# Antibody Design Against a BON Domain: Notes on Interface Chemistry

The target is a BON domain-containing protein from *Salinibacterium hongtaonis*, and the binder is an antibody Fv with two chains, VH and VL.

Target sequence: MIDRGVERDSIVTSPLFEIVIKGTLSDPVAALLEGFRVTEVASGWTHLVGPIPDQARLQGILSVFSYLNIELVSVNPVTHP

Starting design: VH: QVQLVQSGAEVKKPGSSVKVSCKASGGSIFAGRISWVRQAPGQGLEWMGWIYPLLGTTNYAQKFQGRVIITADESSNTAYMELNSLKSEDTAVYYCAKERSYDPSEKVITKGNAFGIWGQGTMVTVSS VL: DIVLTQTPLSLPVSLGDQASISCRSSQSVLDNFGINLFHWYLQKPGQSPKLLIYKASNRYSGVPDRFSGSGSGTDFTLKISRVEAEDLGVYFCSQTDNDARTTFGAGTKLELK

Structure prediction before any mutation:
Amino acid sequence: MIDRGVERDSIVTSPLFEIVIKGTLSDPVAALLEGFRVTEVASGWTHLVGPIPDQARLQGILSVFSYLNIELVSVNPVTHP
Amino acid sequence: QVQLVQSGAEVKKPGSSVKVSCKASGGSIFAGRISWVRQAPGQGLEWMGWIYPLLGTTNYAQKFQGRVIITADESSNTAYMELNSLKSEDTAVYYCAKERSYDPSEKVITKGNAFGIWGQGTMVTVSS
Amino acid sequence: DIVLTQTPLSLPVSLGDQASISCRSSQSVLDNFGINLFHWYLQKPGQSPKLLIYKASNRYSGVPDRFSGSGSGTDFTLKISRVEAEDLGVYFCSQTDNDARTTFGAGTKLELK
Repeated sequence: MIDRGVERDSIVTSPLFEIVIKGTLSDPVAALLEGFRVTEVASGWTHLVGPIPDQARLQGILSVFSYLNIELVSVNPVTHP
Repeated sequence: QVQLVQSGAEVKKPGSSVKVSCKASGGSIFAGRISWVRQAPGQGLEWMGWIYPLLGTTNYAQKFQGRVIITADESSNTAYMELNSLKSEDTAVYYCAKERSYDPSEKVITKGNAFGIWGQGTMVTVSS
Repeated sequence: DIVLTQTPLSLPVSLGDQASISCRSSQSVLDNFGINLFHWYLQKPGQSPKLLIYKASNRYSGVPDRFSGSGSGTDFTLKISRVEAEDLGVYFCSQTDNDARTTFGAGTKLELK
């Protein structure tokens, strides 16, 4: 059963994004990105994929990255599996 | 290694308030959630709430909603739990606890995490 | 609210015995990734609780391999292959939900016969 409506976090049809940061994942950033998968750690970069349901959530993530001096490489919607 | 050191024991009268401190060393109090858990004499563990200082958010157990205030101060690296309108049944040891650090071998960042680091506990006695 | 029911509440043992403690959750503790947000703690007399097992089966740093956790969804077991004196105390199971809210079982006291 695909519950696309008002179900728990995992079945909300939130758009998936890839976030790439320089460096390794710190505890504050890990806590911020609950629900993300770490898809690759290579060449000093960490690649993460997870749900960003709206612009307010995205803006919150970016604000914390700025506060923590996290160097963001990219944020892109996931277009292919 | 992160360590949590709590303030000393307190004796309070019913109707008053208590504020317990939890100072971190070896790491920032702002690196993840800090929870408060209490244990009445001879009883089990009861989660009271958490603060996520970096995000400025809190979450309280329904039982304590309206009586508990959890705060944190970055400059002193200290979290606080204030419990108001004390009753005799609030007599307990109060613990602060910090979630375990992210483990890079885990590919999924879960929304819940176990408490890896605990303070030594603060006995609060409420008696007339 | 999720209720965790531990059995037994008291477990008398001799040193060297195998011990087994059960915990049943009123609701599944699996998250959206199929990970059990379920943990075990030991509280020795006069001490703070200490984490033993996280996410059902992972031993925390410094925990001896005589401790093992198993189970999924609603039914969980902690086993101690050979009880030592330092293992005596109260064992708590715990779960964490999607808002990082925590509940604990009532505890199982592991004590000498």

Every structure and every binding outcome below comes from a prediction model; no assay has measured any of them. Residues are numbered sequentially along each chain shown.

## CDR-H3 and CDR-H1

The first variant carries VH Y102R. Y102 sits in CDR-H3, where its side chain packs against target L25 and A30 while its backbone hydrogen-bonds to target D27. When Y102R is introduced, the predicted complex with the target is tighter, so R102 joins the best design so far. R102 keeps the backbone bond and the L25 contact but gives up A30. The contacts alone don't explain the gain; a positive charge near acidic D27 may help.

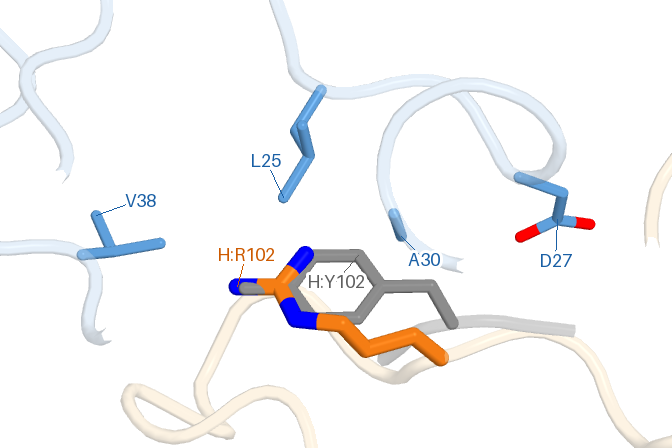
Close-up of VH Y102R, old side chain in gray and new one in orange, with target residues L25, D27, A30 and V38 in blue. The close-ups each come from a single predicted structure, whose polar contacts are dashed; some don't hold up in repeat predictions, and the text doesn't count them.

Next comes VH R33G. R33, in CDR-H1, forms a salt bridge with target E34. The mutation appears strongly detrimental to binding in the prediction, and the best design so far keeps R33. The model no longer places the variant reliably on the target. Glycine has no side chain with which to answer the charge on E34, which probably accounts for much of the loss.

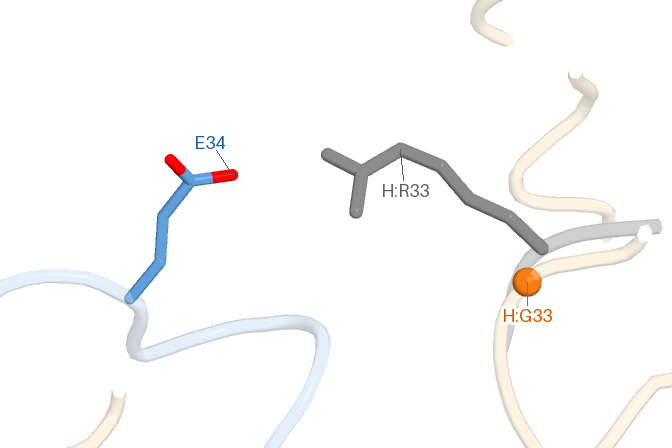
Close-up of VH R33G beside target residue E34.

Back in CDR-H3, the next variant tests VH I109L. I109 packs on target L25, A30, L33 and E34, and its backbone pairs with the backbone of target G35 and F36. Engineered into the best design so far, the I109L mutation tightens predicted binding to the target, and L109 is carried forward. The backbone pairing stays, while the side chain exchanges its E34 contact for one with F36. Leucine is as greasy as isoleucine but differently branched, and that shape may fit this nonpolar patch a little better.

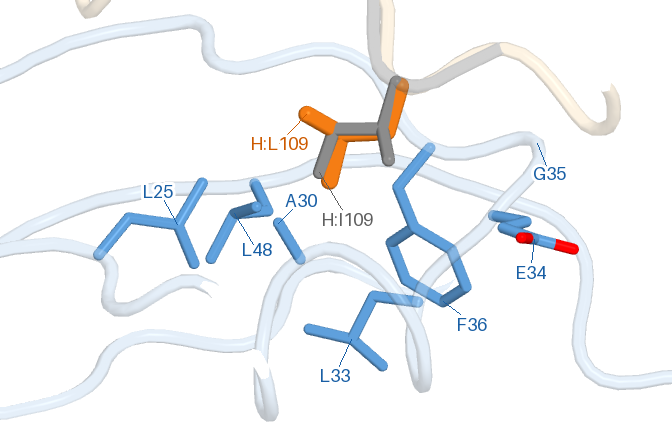
Close-up of VH I109L with target residues L25, A30, L33, E34, G35, F36 and L48.

## CDR-H3 beside target D27

VH S101N changes a CDR-H3 serine that hydrogen-bonds to target D27. Predicted outcome of S101N: it destabilizes the complex with the target, and S101 stays. N101 still rests against D27, but the hydrogen bond is gone. Losing that polar link is the likely cost, even though asparagine is itself polar.

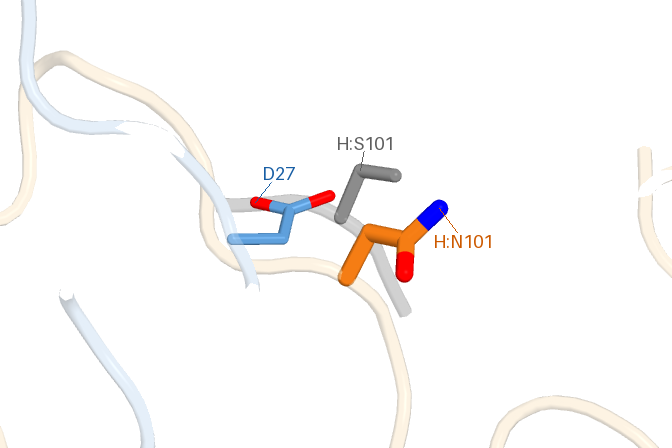
Close-up of VH S101N beside target residue D27.

The next variant combines VH S101N + L109S. In the best design so far, S101 holds its hydrogen bond to target D27, and L109 packs on target L25, A30, L33 and F36 besides pairing with the G35 and F36 backbone. Together, the two mutations greatly weaken predicted binding, and neither is kept. No reliable pose remains to inspect. Serine is small and polar, so it probably fills the greasy patch poorly, but the pair does not show how much each mutation contributes.

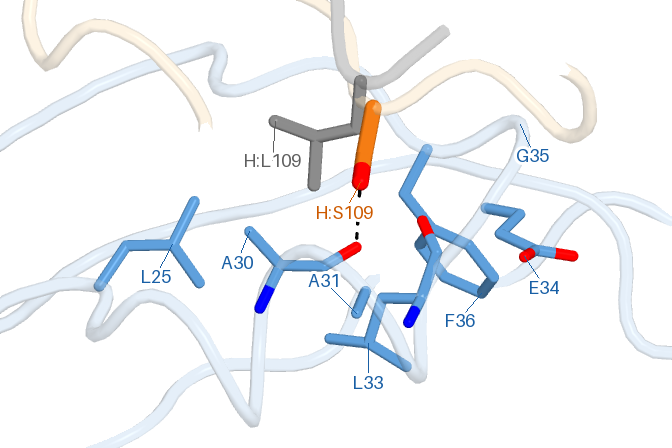
Close-up of VH L109S with target residues L25, A30, A31, L33, E34, G35 and F36.

VH S101K now replaces the same D27-bonded serine with a long, positively charged side chain. In terms of predicted binding, S101K is a large step backward from the best design so far, which retains S101. K101 touches D27, yet the model shows neither a hydrogen bond nor a salt bridge. Opposite charge alone evidently does not make up for the lost bond here.

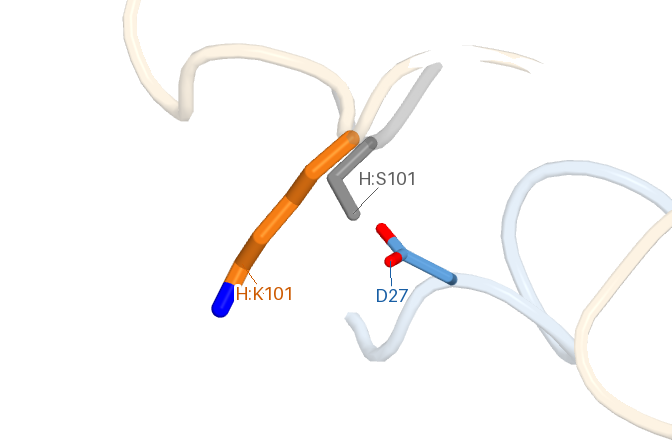
Close-up of VH S101K beside target residue D27.

## CDR-H1, CDR-H2 and the light chain

This variant joins VH R33S + L54V. R33 holds the salt bridge to target E34; L54, in CDR-H2, packs on target V64, Y67 and L68. When the pair is introduced, the predicted complex with the target is far weaker, and both original residues stay. The model finds no dependable pose. Serine cannot replace arginine's charge, which fits the earlier glycine result; valine's smaller side chain may also cost contact, but its share is unknown.

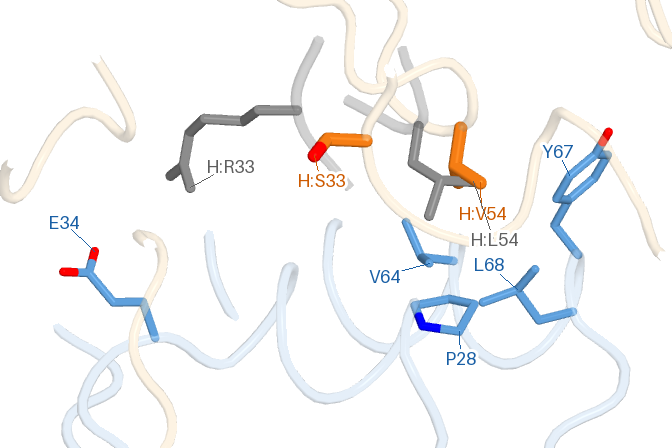
Close-up of VH R33S and L54V with target residues P28, E34, V64, Y67 and L68.

The next pair is VH F30I + VL A100P. F30 lies in CDR-H1 and A100 in CDR-L3, and neither has a steady contact with the target. Together the mutations appear beneficial to binding in the prediction, and both are carried forward. I30 now just reaches target P28 and L68, while P100 still makes no steady contact. These contacts are too slight to explain the gain or to divide the credit.

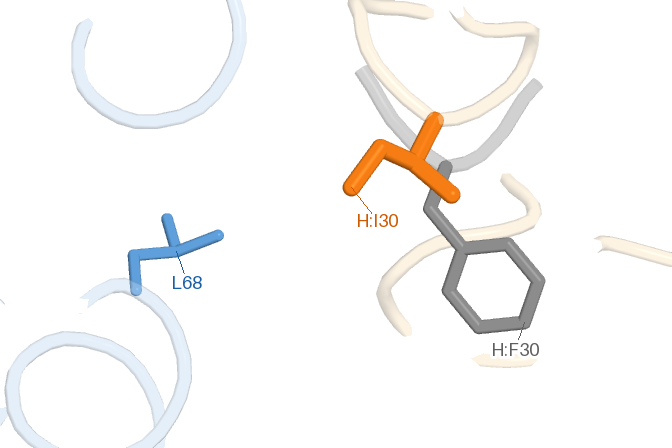
Close-up of VH F30I beside target residue L68.

## The CDR-H3 stretch along target E34 to F36

VH K111I removes a positive charge from a CDR-H3 residue that packs on target E34. Engineered into the best design so far, the K111I mutation preserves predicted binding to the target, with about the same result; K111 therefore stays. I111 also packs on E34. Since lysine showed no salt bridge there, its charge may have been contributing little.

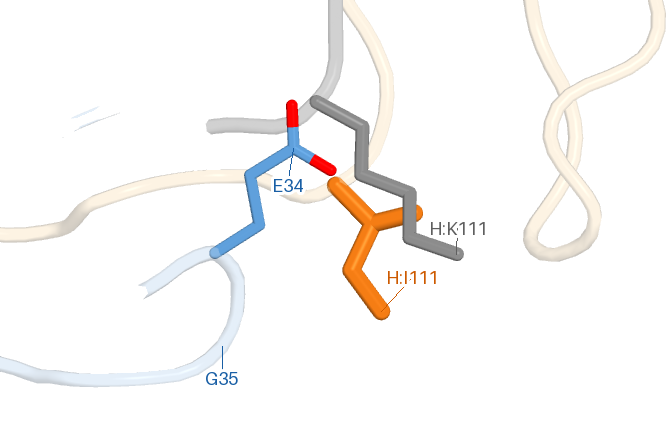
Close-up of VH K111I with target residues E34 and G35.

VH L109F puts an aromatic ring where L109 packs on target L25, A30, L33 and F36. Predicted outcome of L109F: it severely destabilizes the complex with the target, and L109 stays. F109 keeps all those contacts and the backbone pairing, and adds target V38 and L48, but R102 loses its contact with L25. More contact does not mean a better fit: the bulkier ring may crowd this site.

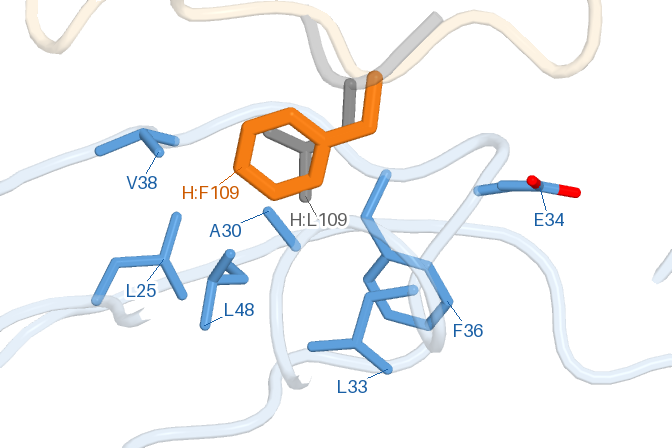
Close-up of VH L109F with target residues L25, A30, L33, E34, F36, V38 and L48.

## CDR-H2 and CDR-H3 together

Here the variant is VH L54F + R102S. L54 packs on target V64, Y67 and L68; R102 touches target L25 and hydrogen-bonds to D27 through its backbone. The combination greatly weakens predicted binding, and both residues are retained. With no trustworthy pose, the contacts cannot say which change matters more. Phenylalanine's size and the loss of arginine's charge are both plausible causes.

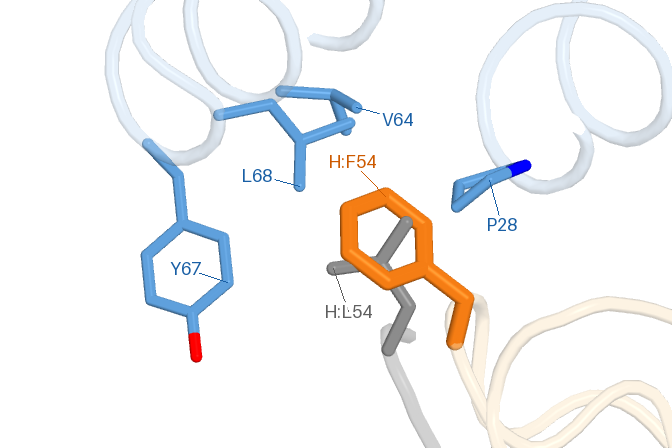
Close-up of VH L54F with target residues P28, V64, Y67 and L68.

Four CDR-H3 mutations follow: VH S101K + L109I + T110S + K111R. S101 bonds to target D27, L109 fills the nonpolar patch, T110 only grazes target E34, and K111 packs on E34. In terms of predicted binding, the set is a large step backward from the best design so far, which remains unchanged. K101 again contacts D27 without the hydrogen bond, I109 keeps its packing and pairing, S110 and R111 merely graze E34, and R102 loses L25. The lost D27 bond is a likely contributor, given S101K alone, but the other effects cannot be separated.

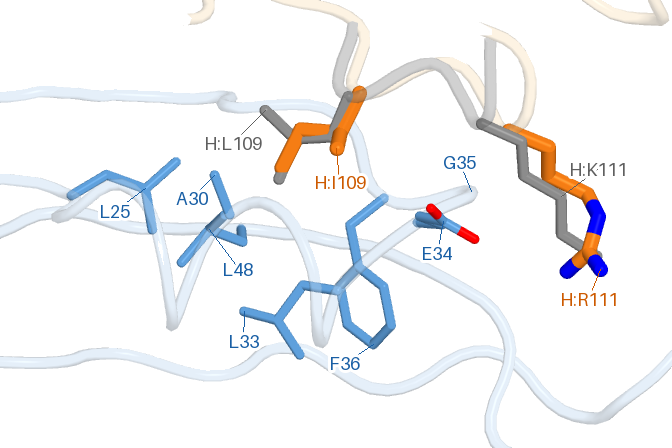
Close-up of VH L109I and K111R with target residues L25, A30, L33, E34, G35, F36 and L48.

Another set spans two loops: VH Y52L + E99N + L109I + K111S. In CDR-H2, Y52 packs on target A31 and its side chain hydrogen-bonds to the backbone of target L32. In CDR-H3, E99 has no steady target contact, while L109 and K111 pack as before. When the set is introduced, the predicted complex with the target is essentially no different, and none of the four is adopted. L52 only brushes A31, N99 brushes E34, and I109 and S111 still pack. L54 loses L68, but neighboring L55 gains target L32, R57 and G60, which may offset the losses.

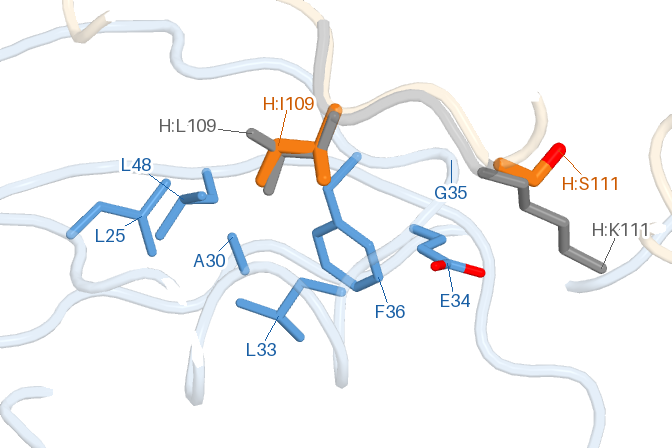
Close-up of VH L109I and K111S with target residues L25, A30, L33, E34, G35, F36 and L48.

## Both chains at the target's central loop

VH L109S + VL F33G strips two nonpolar side chains at once. L109 packs on target L25, A30, L33 and F36; VL F33, in CDR-L1, packs on target G35. The pair appears strongly detrimental to binding in the prediction, so both stay. The model gives no reliable pose. Losing greasy surface from both chains is the likely problem, though the split between them is unresolved.

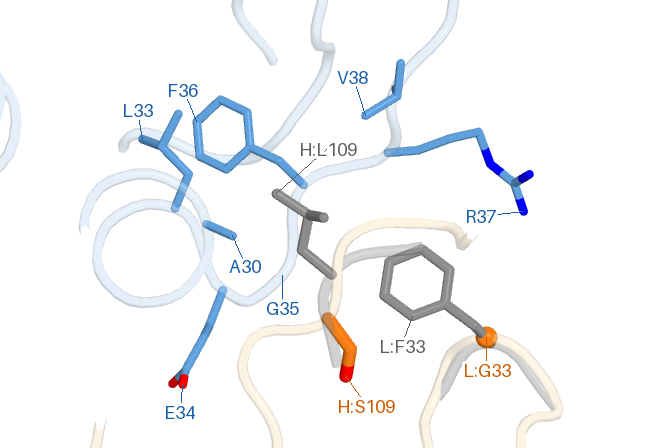
Close-up of VH L109S and VL F33G, the variant laid onto the earlier design's pose, with target residues A30, L33, E34, G35, F36, R37 and V38.

## CDR-H3 from D27 to E34

This CDR-H3 set is VH S101H + T110S + K111I + G112N. S101 hydrogen-bonds to target D27, T110 grazes target E34, K111 packs on E34, and G112 has no steady contact. Engineered into the best design so far, the four mutations tighten predicted binding to the target, and all are carried forward. H101 keeps the D27 hydrogen bond and adds packing, I111 still packs on E34, and N112 gains a backbone hydrogen bond to E34. Elsewhere, L55 gains G60 and V64, while Y52 trades its bond to the L32 backbone for packing on L32. Keeping the D27 bond may help, but no single mutation can claim the gain.

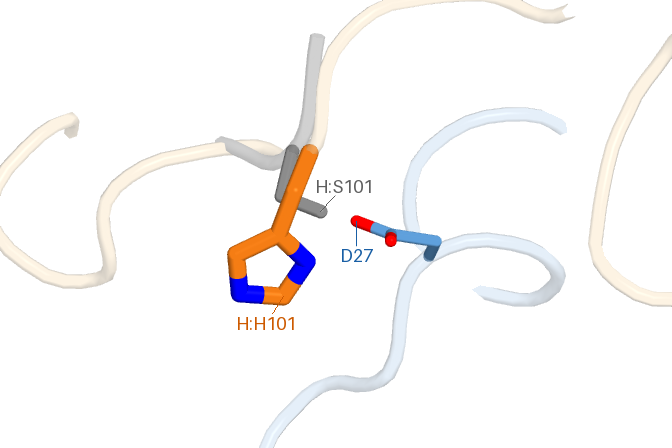
Close-up of VH S101H beside target residue D27.

VH L109W tests the largest aromatic side chain at the leucine packed on target L25, A30, L33 and F36. Predicted outcome of L109W: it severely destabilizes the complex with the target, and L109 stays. No dependable pose survives. Tryptophan is probably too bulky for the site, in line with the phenylalanine result.

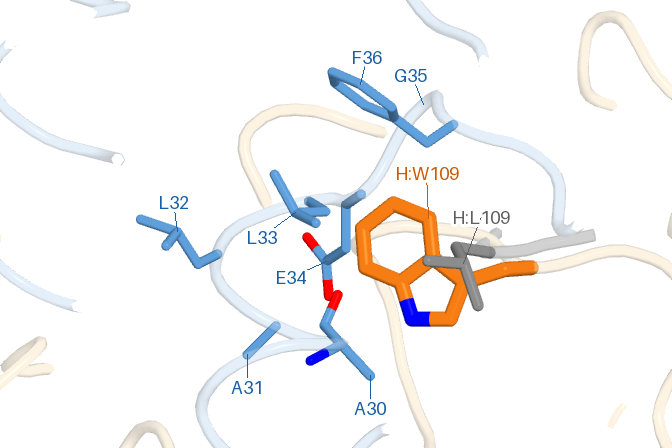
Close-up of VH L109W, the variant laid onto the earlier design's pose, with target residues A30, A31, L32, L33, E34, G35 and F36.

VH R102L swaps charge for grease at the residue whose backbone bonds to target D27. R102L greatly weakens predicted binding, and R102 is retained. L102 keeps the backbone bond and even packs on target L25, S26 and A30, but the whole pose shifts: E74 loses packing on Y67, K107 on V38, and L109 on A30. Removing the positive charge near D27 may matter, though the contacts do not prove it.

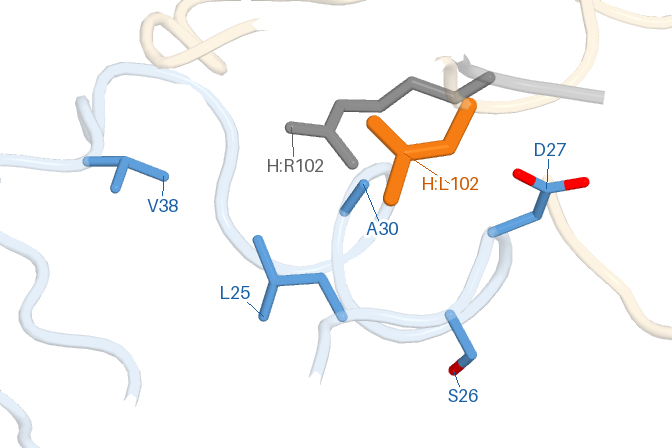
Close-up of VH R102L with target residues L25, S26, D27, A30 and V38.

## CDR-H1 and the end of CDR-H3

The last variant is VH A31D + G32P + I111L + N112R. A31 and G32, in CDR-H1, only graze target P28; I111 packs on target E34, and N112 makes its backbone hydrogen bond there. In terms of predicted binding, the set is a large step backward from the best design so far, which stands. The pose is no longer reliable. Proline's rigidity could disturb CDR-H1 next to the crucial R33, but the four effects cannot be separated.

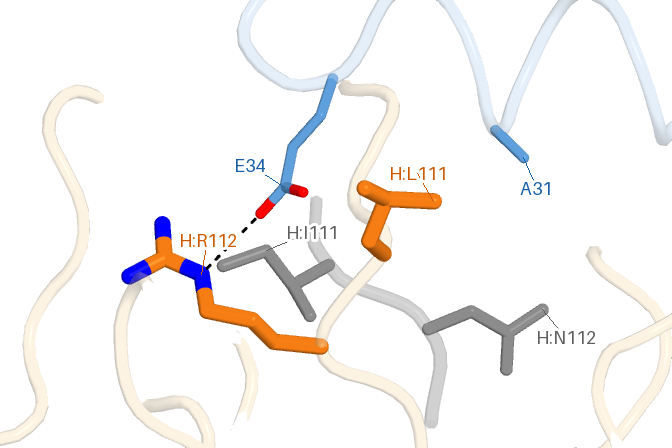
Close-up of VH I111L and N112R with target residues A31 and E34.

The overall best is therefore the design with VH F30I, S101H, Y102R, I109L, T110S, K111I and G112N, plus VL A100P. It is predicted to bind far better than the starting design.

Final design: VH: QVQLVQSGAEVKKPGSSVKVSCKASGGSIIAGRISWVRQAPGQGLEWMGWIYPLLGTTNYAQKFQGRVIITADESSNTAYMELNSLKSEDTAVYYCAKERHRDPSEKVLSINNAFGIWGQGTMVTVSS VL: DIVLTQTPLSLPVSLGDQASISCRSSQSVLDNFGINLFHWYLQKPGQSPKLLIYKASNRYSGVPDRFSGSGSGTDFTLKISRVEAEDLGVYFCSQTDNDPRTTFGAGTKLELK

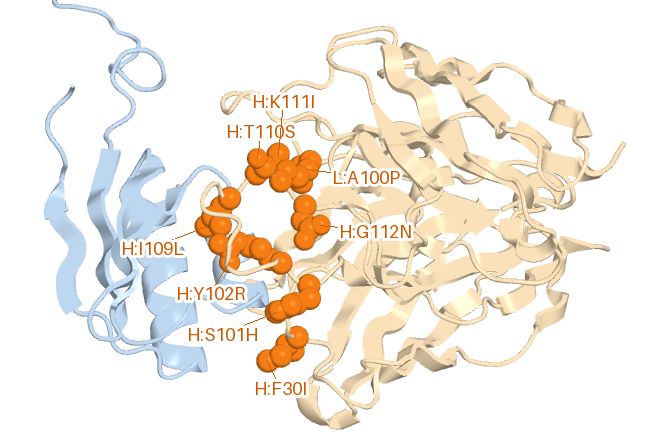
The whole final complex, target in pale blue and binder in pale orange, with the side chains that differ from the start shown as orange spheres.

## What this target wants from a binder

The predictions favor a positively charged arginine at VH 33 to pair with target E34; glycine alone fails badly, and serine fails in company. At VH 109 they favor a medium-sized, nonpolar side chain against target L25, A30, L33 and F36. Leucine beats isoleucine in the direct comparison, though isoleucine is tolerated in one combination. Phenylalanine and tryptophan are best avoided, and probably serine too.

Beside target D27, VH 101 should keep its hydrogen bond: serine does so, as does histidine within a winning set, while asparagine and lysine lose it. At VH 102, arginine outperforms tyrosine and leucine, even though leucine makes more contacts.

VH L54 suits the nonpolar surface of target V64, Y67 and L68; valine and phenylalanine look risky, but each was tried only alongside another mutation. VH 111 is more forgiving, since lysine and isoleucine perform about equally in the direct swap. VL F33 appears useful against target G35, but its value was never isolated. The broader lesson is to preserve the key polar links and fit the nonpolar patch, rather than simply adding bulk or counting contacts.